Researcher: The target is a TNase-like domain-containing protein from a Halieaceae bacterium.

Target sequence: MGRLLLFTLLLCTLGANAQTVQDGDSIIRGDGVRVRLYGIDAPEKDQPYGREARRVLKQYMPLVAKMKEYDEDRYGRLVVELFTEDNKSINAAMICSGAAWWYEYYAPDRPQFKQCQEDAQRSKRGLWAEEDVVAPWEWRRR

Starting minibinder: EDEESLLSLVKRRILELYESNSKSKDPSVVKAAERFAASVLKRLRSGDDDDDDPSDVKDFADNFAAFVSYVATESRREQQ

Co-folded model of the target and the binder:
């Protein structure tokens, strides 16, 4: 049973139900469910660092072992926080790497997210190395 | 040819990050590095994922270094 179950899980993760990373804060599951990462906002696809942010999330996805679900957002997306097996937040890692902003309005009580953003800014990591940094929520209004 | 050279560069960079973090003796950092290396090797061997993009490995070492740095920092905070 354990051997067969493990084989089946591996086939599912490699097969037709593979997740698709849309951008640095959005995923589409194999079953079509749209997923949004809690408390972060990544550059849009057409925004500077947008393609890079998507790539960072793609590279971090294999480390995901656990998920915490929040309510759906107003667009019907499932809002989640993703974790490694050792409970390290992938959402926080996106901020710490400079691939996403801390979205303070939706996650005001996350000192880890705040610290990650400050560290990334100080180190000029990722999007913070761009010349004219514009928040994705401001970019969307243009 | 170009794929083998890229794979060798990625493997070398992963090993450098692993060695750099082994001084911490933090099991979560070591485990993260091992899982990351394994997933990269699996992805490169598979090659038939429809989401497979040659640029997906660009900046891989730097992005992984950032992740390992985050894990190390977070593990220290948990020990306080």
């Amino acid at each position: 049973m354990g051997r067969l179950l493990l084989f089946t899980l591996l086939l599912c993760t490699l097969g037709a139900n593979a997740q698709t990373v849309q951008d640095g804060d959005s995923i589409i599951r194999g079953d079509g469910v749209r997923v949004r990462l809690y408390g972060i906002d990544a550059p849009e696809k057409d925004q500077p660092y947008g393609r890079e942010a998507r790539r960072v999330l793609k590279q971090y996805m294999p480390l995901v072992a656990k998920m915490k679900e929040y309510d759906e957002d107003r667009y019907g997306r499932l809002v989640v926080e993703l974790f490694t097996e050792d409970n390290k937040s992938i959402n926080a890692a996106m901020i710490c790497s400079g691939a996403a902003w801390w979205y303070e309005y939706y996650a005001p009580d996350r000192p880890q997210f705040k610290q990650c953003q400050e560290d990334a800014q100080r180190s000029k990591r990722g999007l913070w190395a761009e010349e004219d940094v514009v928040a994705p929520w401001e970019w969307r209004r243009r | 040819e170009d794929e083998e050279s890229l794979l060798s560069l990625v493997k070398r960079r992963i090993l450098e990050l692993y060695e750099s973090n082994s001084k911490s003796k933090d099991p979560s950092v070591v485990k993260a590095a091992e899982r990351f290396a394994a997933s990269v090797l699996k992805r490169l061997r598979s090659g038939d994922d429809d989401d497979d993009d040659p640029s997906d490995v660009k900046d891989f070492a730097d992005n992984f270094a950032a992740f390992v740095s985050y894990v190390a920092t977070e593990s220290r905070r948990e020990q306080q």

Modeller: All the structures and binding changes here are computed predictions, not experimental observations.

Researcher: Explain briefly how Tyr70Val with Glu78Lys changes the binder's hold on the target.

Modeller: It erodes predicted binding sharply, leaving no reliable pose. In the starting design, our first template, Tyr70 on the third helix lies against the target's Ala92, Ala93, Cys96 and Cys116, while Glu78 forms a salt bridge with target Lys88. Valine probably cannot fill the ring's space, and lysine would repel Lys88.

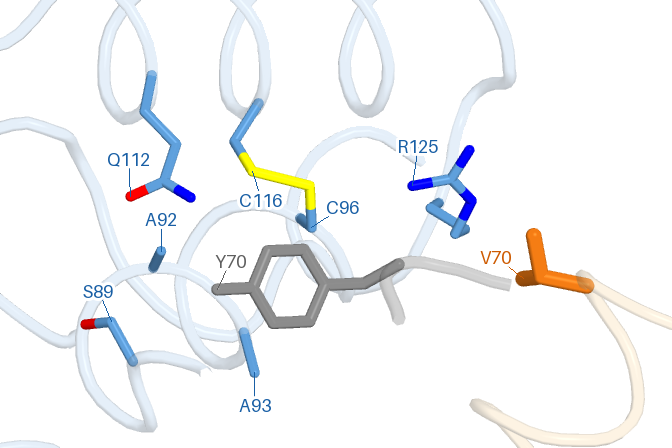
Tyr70Val overlaid on the template's pose near Ala93, Cys96 and Cys116, with the old side chain gray, the new one orange and target residues blue. These views use one predicted model apiece and draw its polar contacts as dashes; the text goes by what most predictions agree on, which may be fewer bonds.

Researcher: Were the binder to carry Tyr70His and Glu74Gln, how would it fare?

Modeller: Likely far worse than the template, and the model cannot place it confidently. Histidine keeps a ring, but a smaller, more polar one for a largely nonpolar patch. Glu74 rests on the target's Lys88 and hydrogen-bonds to its Gln112; glutamine would remove a negative charge beside that lysine.

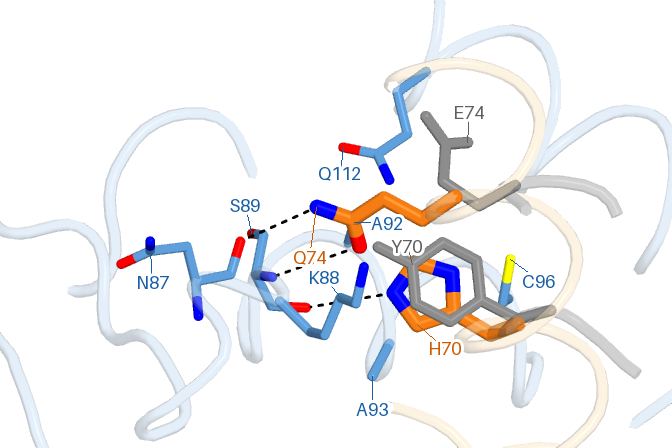
Tyr70His and Glu74Gln with the target's Lys88, Ala93, Cys96 and Gln112.

Researcher: Suppose someone swaps in Lys42Arg, Phe60Lys, Phe67Leu and Val71Thr. Is that an upgrade?

Modeller: No, a large predicted downgrade, with an uncertain pose. Binder Lys42 has no lasting contact, but Phe60 leans on target Gln59, Val71 on target Lys88, and Phe67 on the target's Tyr60, Leu63, Thr84 and Ala93. Making that helix face less bulky and more polar plausibly weakens its packing.

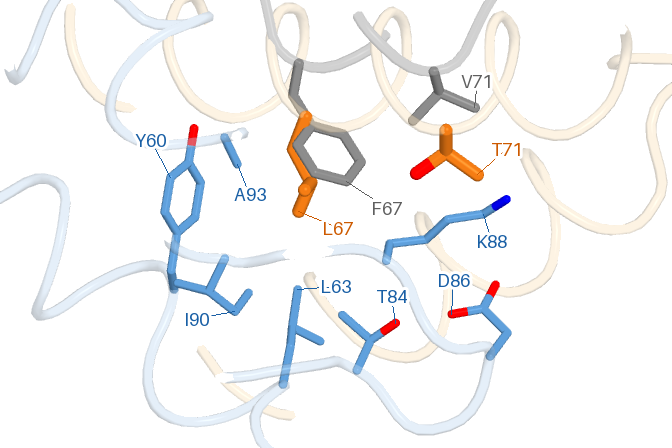
Phe67Leu and Val71Thr near the target's Tyr60, Leu63, Lys88 and Ala93.

Researcher: What do Arg35Glu and Glu78Asp do to binding?

Modeller: They erode it in the prediction, and no dependable pose emerges. Arg35, on the binder's second helix, pairs with target Glu85, so reversing its charge would put acid against acid. Aspartate at 78 keeps the charge but may be too short to reach target Lys88.

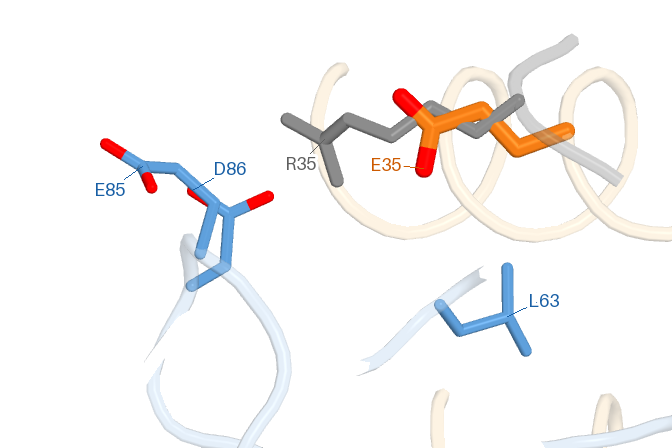
Arg35Glu beside the target's Leu63, Glu85 and Asp86.

Researcher: How would a variant with Val57Phe, Lys58Thr, Phe67Lys and Ser75Ala compare?

Modeller: Likely far worse than the template, without a trustworthy pose. Binder Val57 and Ser75 only graze the target, while binder Lys58 makes backbone hydrogen bonds with target Arg55 and Gln59. I suspect lysine at 67, which would push a charge into the ring's hydrophobic seat, but these mutations cannot be separated.

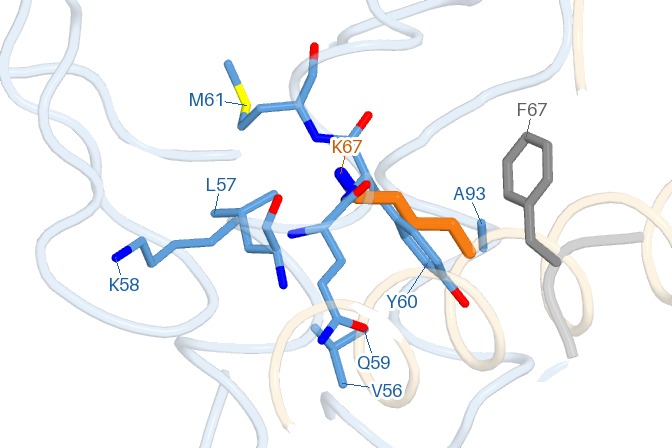
Phe67Lys overlaid on the template's pose near the target's Gln59, Tyr60 and Ala93.

Researcher: Would Phe60Val with Phe67Ile be an upgrade?

Modeller: No, a steep downgrade in the model, which finds no convincing placement. Both replacements stay hydrophobic, so that property alone seems insufficient. Short, branched side chains probably cannot cover the target's Gln59, Tyr60 and Leu63 as the flat rings do.

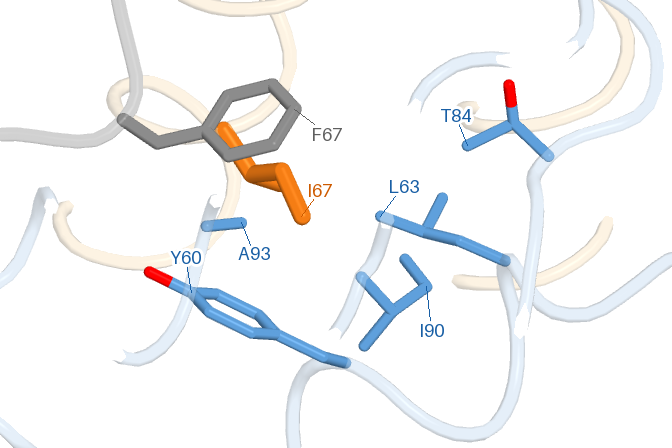
Phe67Ile among the target's Tyr60, Leu63, Thr84, Ile90 and Ala93.

Researcher: Explain how Arg35Tyr and Tyr70Gln change binding.

Modeller: Predicted binding falls a long way, and the pose is unresolved. Tyrosine at 35 cannot form a salt bridge with target Glu85. Glutamine at 70 could still make hydrogen bonds, as Tyr70 does with target Gln112 and the Ser89 backbone, but offers no broad nonpolar face.

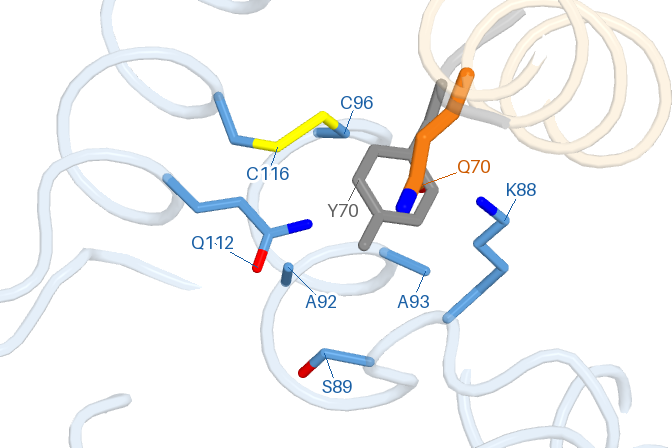
Tyr70Gln with the target's Ser89, Ala93, Cys96, Gln112 and Cys116.

Researcher: Were it to carry Ser24His, Phe36Leu, Arg43Gln and Tyr70Phe, how would it fare?

Modeller: Likely better, and this variant becomes the template. Phe70 keeps tyrosine's packing without its hydrogen bonds, suggesting that the ring is what counts. Leu36 still covers target Gln59 and Leu63, and His24 stays out of contact. Gln43 removes a positive charge near target Lys58, which may ease repulsion. Binder Asp56 gains a salt bridge to target Arg55, while binder Asp51 loses its link to target Arg54. No single mutation can claim the gain.

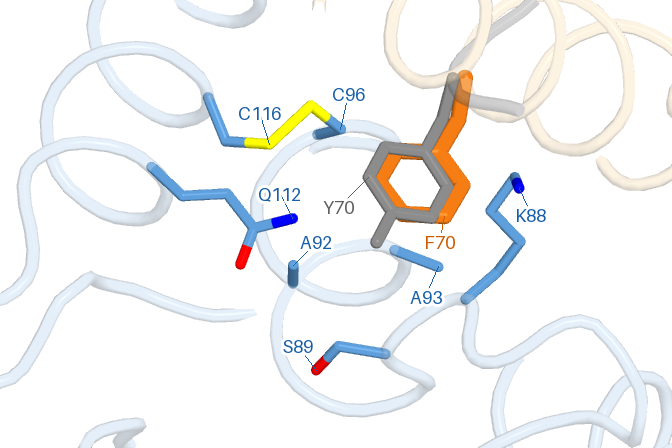
Tyr70Phe with the target's Ala92, Ala93, Cys96, Gln112 and Cys116.

Researcher: Suppose we swap in Ser28Leu, Arg35Lys, Ser39Asp and Glu78Asp. An upgrade?

Modeller: No, a major predicted downgrade, with no settled pose. Binder Ser28 and Arg35 touch the target only lightly in this template. Ser39 sits against target Pro62, where a charged group may fit poorly, and shortening Glu78 again puts the bridge to target Lys88 at risk.

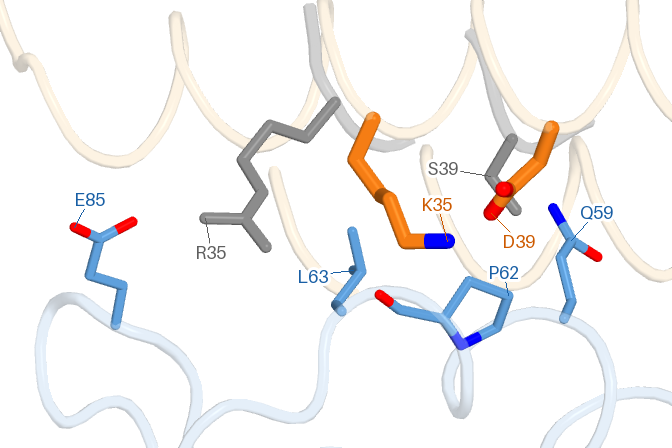
Arg35Lys and Ser39Asp overlaid on the template's pose near the target's Pro62, Leu63 and Glu85.

Researcher: How do Asp52Leu and Ala66Thr change binding?

Modeller: They boost predicted binding greatly, and both join the template. Thr66, on the third helix, keeps alanine's contact with target Ser97 and also reaches Cys96 and Arg125. Leu52, in a loop, merely brushes target Arg55, as aspartate does. The binder's second helix also engages more: Leu36 meets target Tyr60, Ser39 hydrogen-bonds to the target Gln59 backbone, and Gln43 packs against that residue. The fit seems better overall, though either mutation could be responsible.

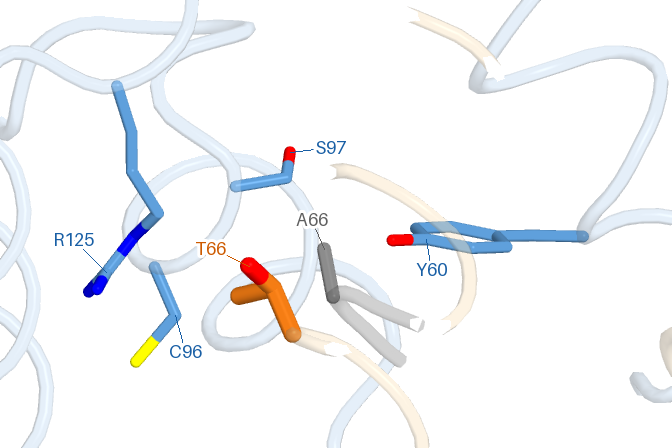
Ala66Thr with the target's Tyr60, Cys96, Ser97 and Arg125.

Researcher: With Ser28Asn and Ala32Leu, how would the binder fare?

Modeller: Likely worse than the template. Both lie on the second helix, at the interface's edge. Asn28 skims target Asp86 just as serine does, and Leu32 makes a faint new contact with target Thr84. Binder Phe67 even adds packing against target Ile90, so the contacts do not explain the decline.

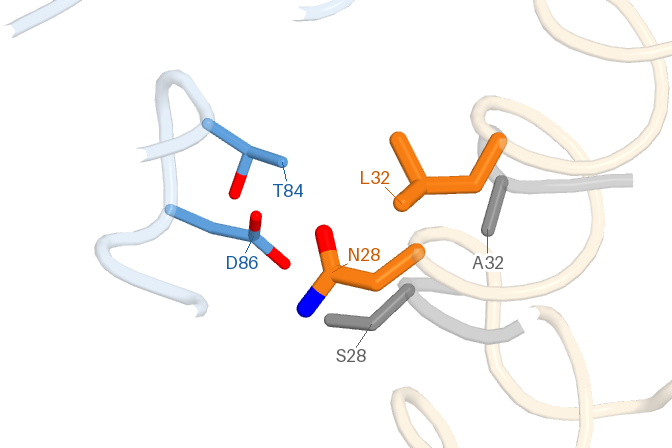
Ser28Asn and Ala32Leu near the target's Thr84 and Asp86.

Researcher: Is swapping in Gln43Gly, Asp49Tyr, Asp59Phe and Phe67Leu an upgrade?

Modeller: No, a large predicted downgrade, and the binder shifts. Gly43 loses glutamine's hydrogen bonds to target Gln59 and the Arg55 backbone. Replacing binder Asp49 and Asp59 removes salt bridges to target Lys58 and Arg55, respectively. Leu67 retains target Tyr60 but loses Leu63 and Ala93. The new rings do find packing, at 49 against target Gln59 and Pro62, and at 59 against target Glu52, Arg55 and Val56, but apparently not enough to compensate.

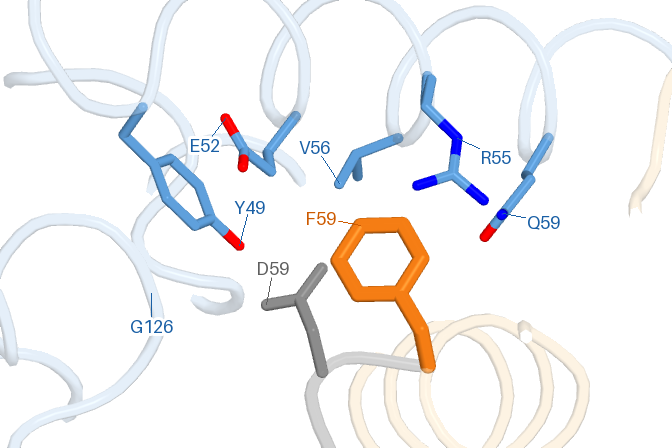
Asp59Phe with the target's Tyr49, Glu52, Arg55 and Val56.

Researcher: Explain the effect of Gln43Glu, Phe67Glu, Phe70Leu and Glu78Arg.

Modeller: They erode modelled binding severely, and the placement is unreliable. Glu67 would put an acid on a hydrophobic patch, Leu70 gives up the other anchoring ring, and Arg78 would face the like charge of target Lys88. Any of these could mask what Glu43 does beside target Gln59.

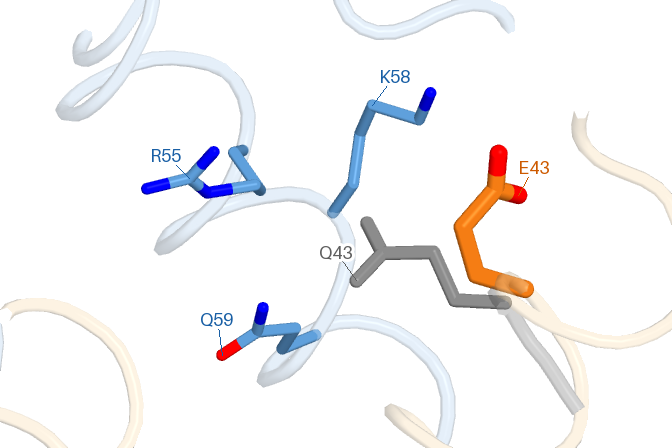
Gln43Glu overlaid on the template's pose near the target's Arg55, Lys58 and Gln59.

Researcher: Were the binder to carry Arg35Glu, Ser39Asp, Phe70Val and Glu74Ser, how would it do?

Modeller: Likely far worse than the template, with no credible pose. Arg35 now rests on target Leu63 and Ser39 on Pro62, so both new acids would meet nonpolar neighbours. Val70 probably underfills the space by target Cys96 and Cys116, and Ser74 looks too short to reach target Gln112.

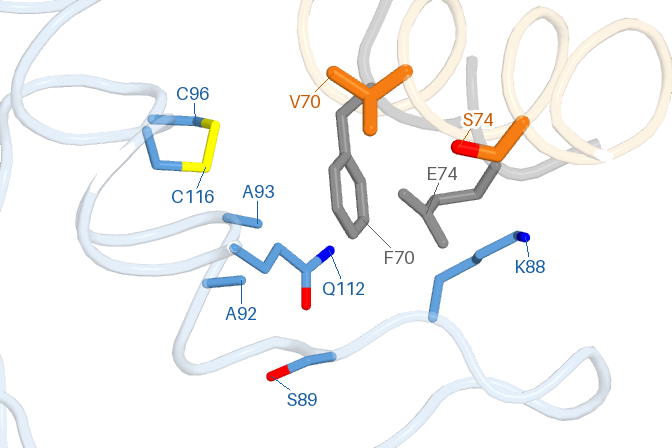
Phe70Val and Glu74Ser with the target's Lys88, Cys96, Gln112 and Cys116.

Researcher: Suppose someone swaps in Phe60Asn and Thr66Ala. Would that be an upgrade?

Modeller: No, more of a wash in the prediction, so the template stays. Asn60 trades packing on target Arg55 and Gln59 for a hydrogen bond to Gln59. Ala66 loses target Cys96 but keeps Ser97 and Arg125. Neither the ring at 60 nor threonine at 66 appears essential, although opposing effects could be cancelling.

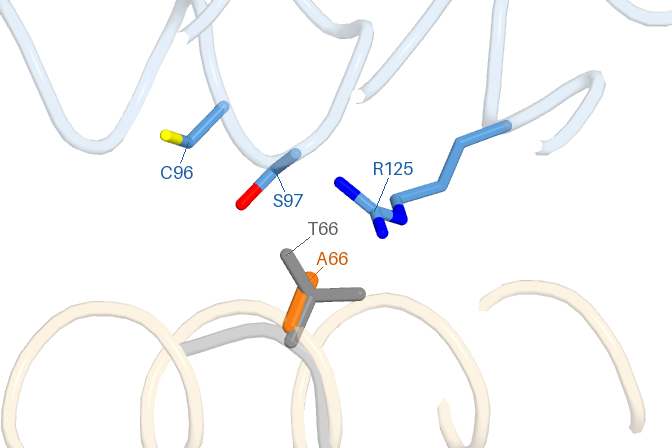
Thr66Ala with the target's Cys96, Ser97 and Arg125.

Researcher: How do Asp56Gln, Phe60Gln, Glu74His and Ser75Asp change binding?

Modeller: They erode predicted binding heavily, and the pose moves. Binder Gln56 still touches target Arg55 but lacks aspartate's salt bridges to it and Arg51. His74 leaves target Lys88 and Gln112 for Gln115. Gln60 swaps packing for a backbone hydrogen bond with target Gln59, and Asp75 makes no lasting contact. Losing acids beside basic target residues is a plausible cause.

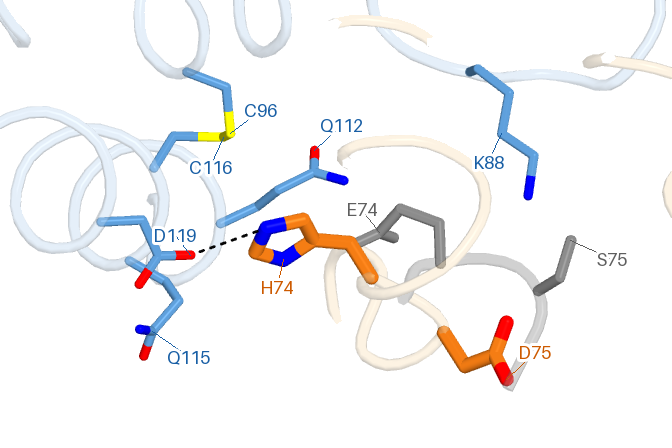
Glu74His and Ser75Asp near the target's Lys88, Gln112 and Gln115.

Researcher: How would Ala32Leu with Glu78Ala fare against the template?

Modeller: Likely far worse. Leu32 now packs against target Thr84, but Ala78 cannot bridge to target Lys88, and binder Phe70 trades target Cys96 for Gln112. The earlier variant with Leu32 falls less far, which points toward the lost salt bridge without isolating it.

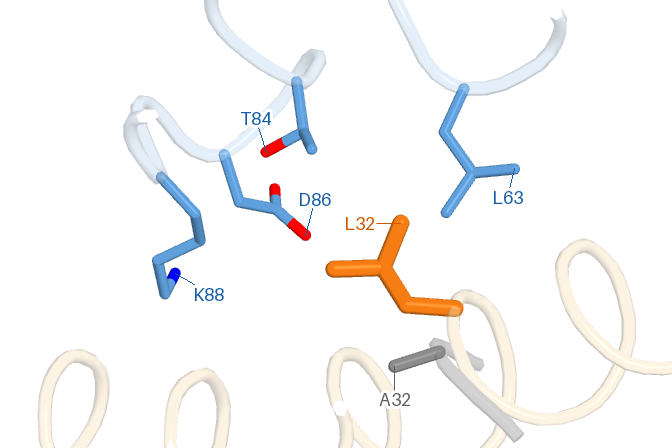
Ala32Leu near the target's Leu63, Thr84, Asp86 and Lys88.

Researcher: Would Lys31Arg, Ser39Glu, Asp56Glu and Thr66Ile be an upgrade?

Modeller: No, a large predicted downgrade. Binder Arg31 keeps lysine's salt bridge to target Asp86 but loses Glu85, and binder Glu56 keeps target Arg55 but loses Arg51. Glu39 forfeits the hydrogen bond to the target Gln59 backbone, and Ile66 loses target Cys96. Every replacement is larger, so geometry may matter even where charge is preserved.

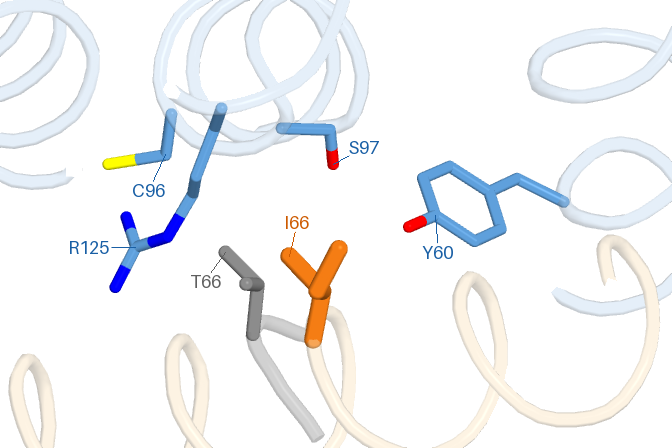
Thr66Ile with the target's Tyr60, Cys96, Ser97 and Arg125.

Researcher: Which design comes out best overall?

Modeller: The template carrying Ser24His, Phe36Leu, Arg43Gln, Asp52Leu, Ala66Thr and Tyr70Phe. It is predicted to bind far better than the start, with a confidently modelled interface.

Final sequence: EDEESLLSLVKRRILELYESNSKHKDPSVVKAAERLAASVLKQLRSGDDDDLDPSDVKDFADNFATFVSFVATESRREQQ

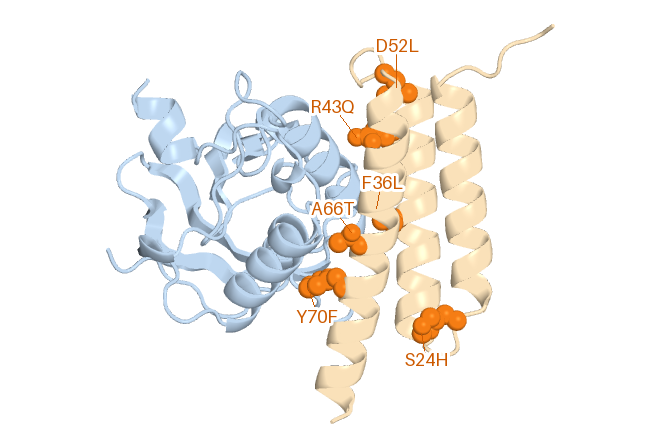
The final complex, with the target pale blue, the binder pale orange and side chains that differ from the start as orange spheres.

Researcher: What does this target want from a binder?

Modeller: The predictions favor aromatic anchors on the third helix: Phe67 against the target's Tyr60, Leu63 and Ala93, and phenylalanine or tyrosine at 70 against its Ala92, Ala93, Cys96 and Cys116. Nearby, position 66 accommodates a small threonine or alanine. On the second helix, the best design sets Leu36, a small Ser39 and a neutral Gln43 around target Gln59.

Around that core, they favor complementary charges with suitable reach. Binder Asp48, Asp49, Asp50, Asp56 and Asp59 meet the target's Arg51, Arg55 and Lys58. Binder Glu74 and Glu78 sit by target Lys88, and binder Lys31 pairs with target Glu85 and Asp86.

The modelled results argue against smaller or charged replacements for the anchoring rings, acids at 35 or 39, extra bulk at 32, and shortening, neutralizing or reversing Glu78. Since every variant combines mutations, these preferences remain inferences.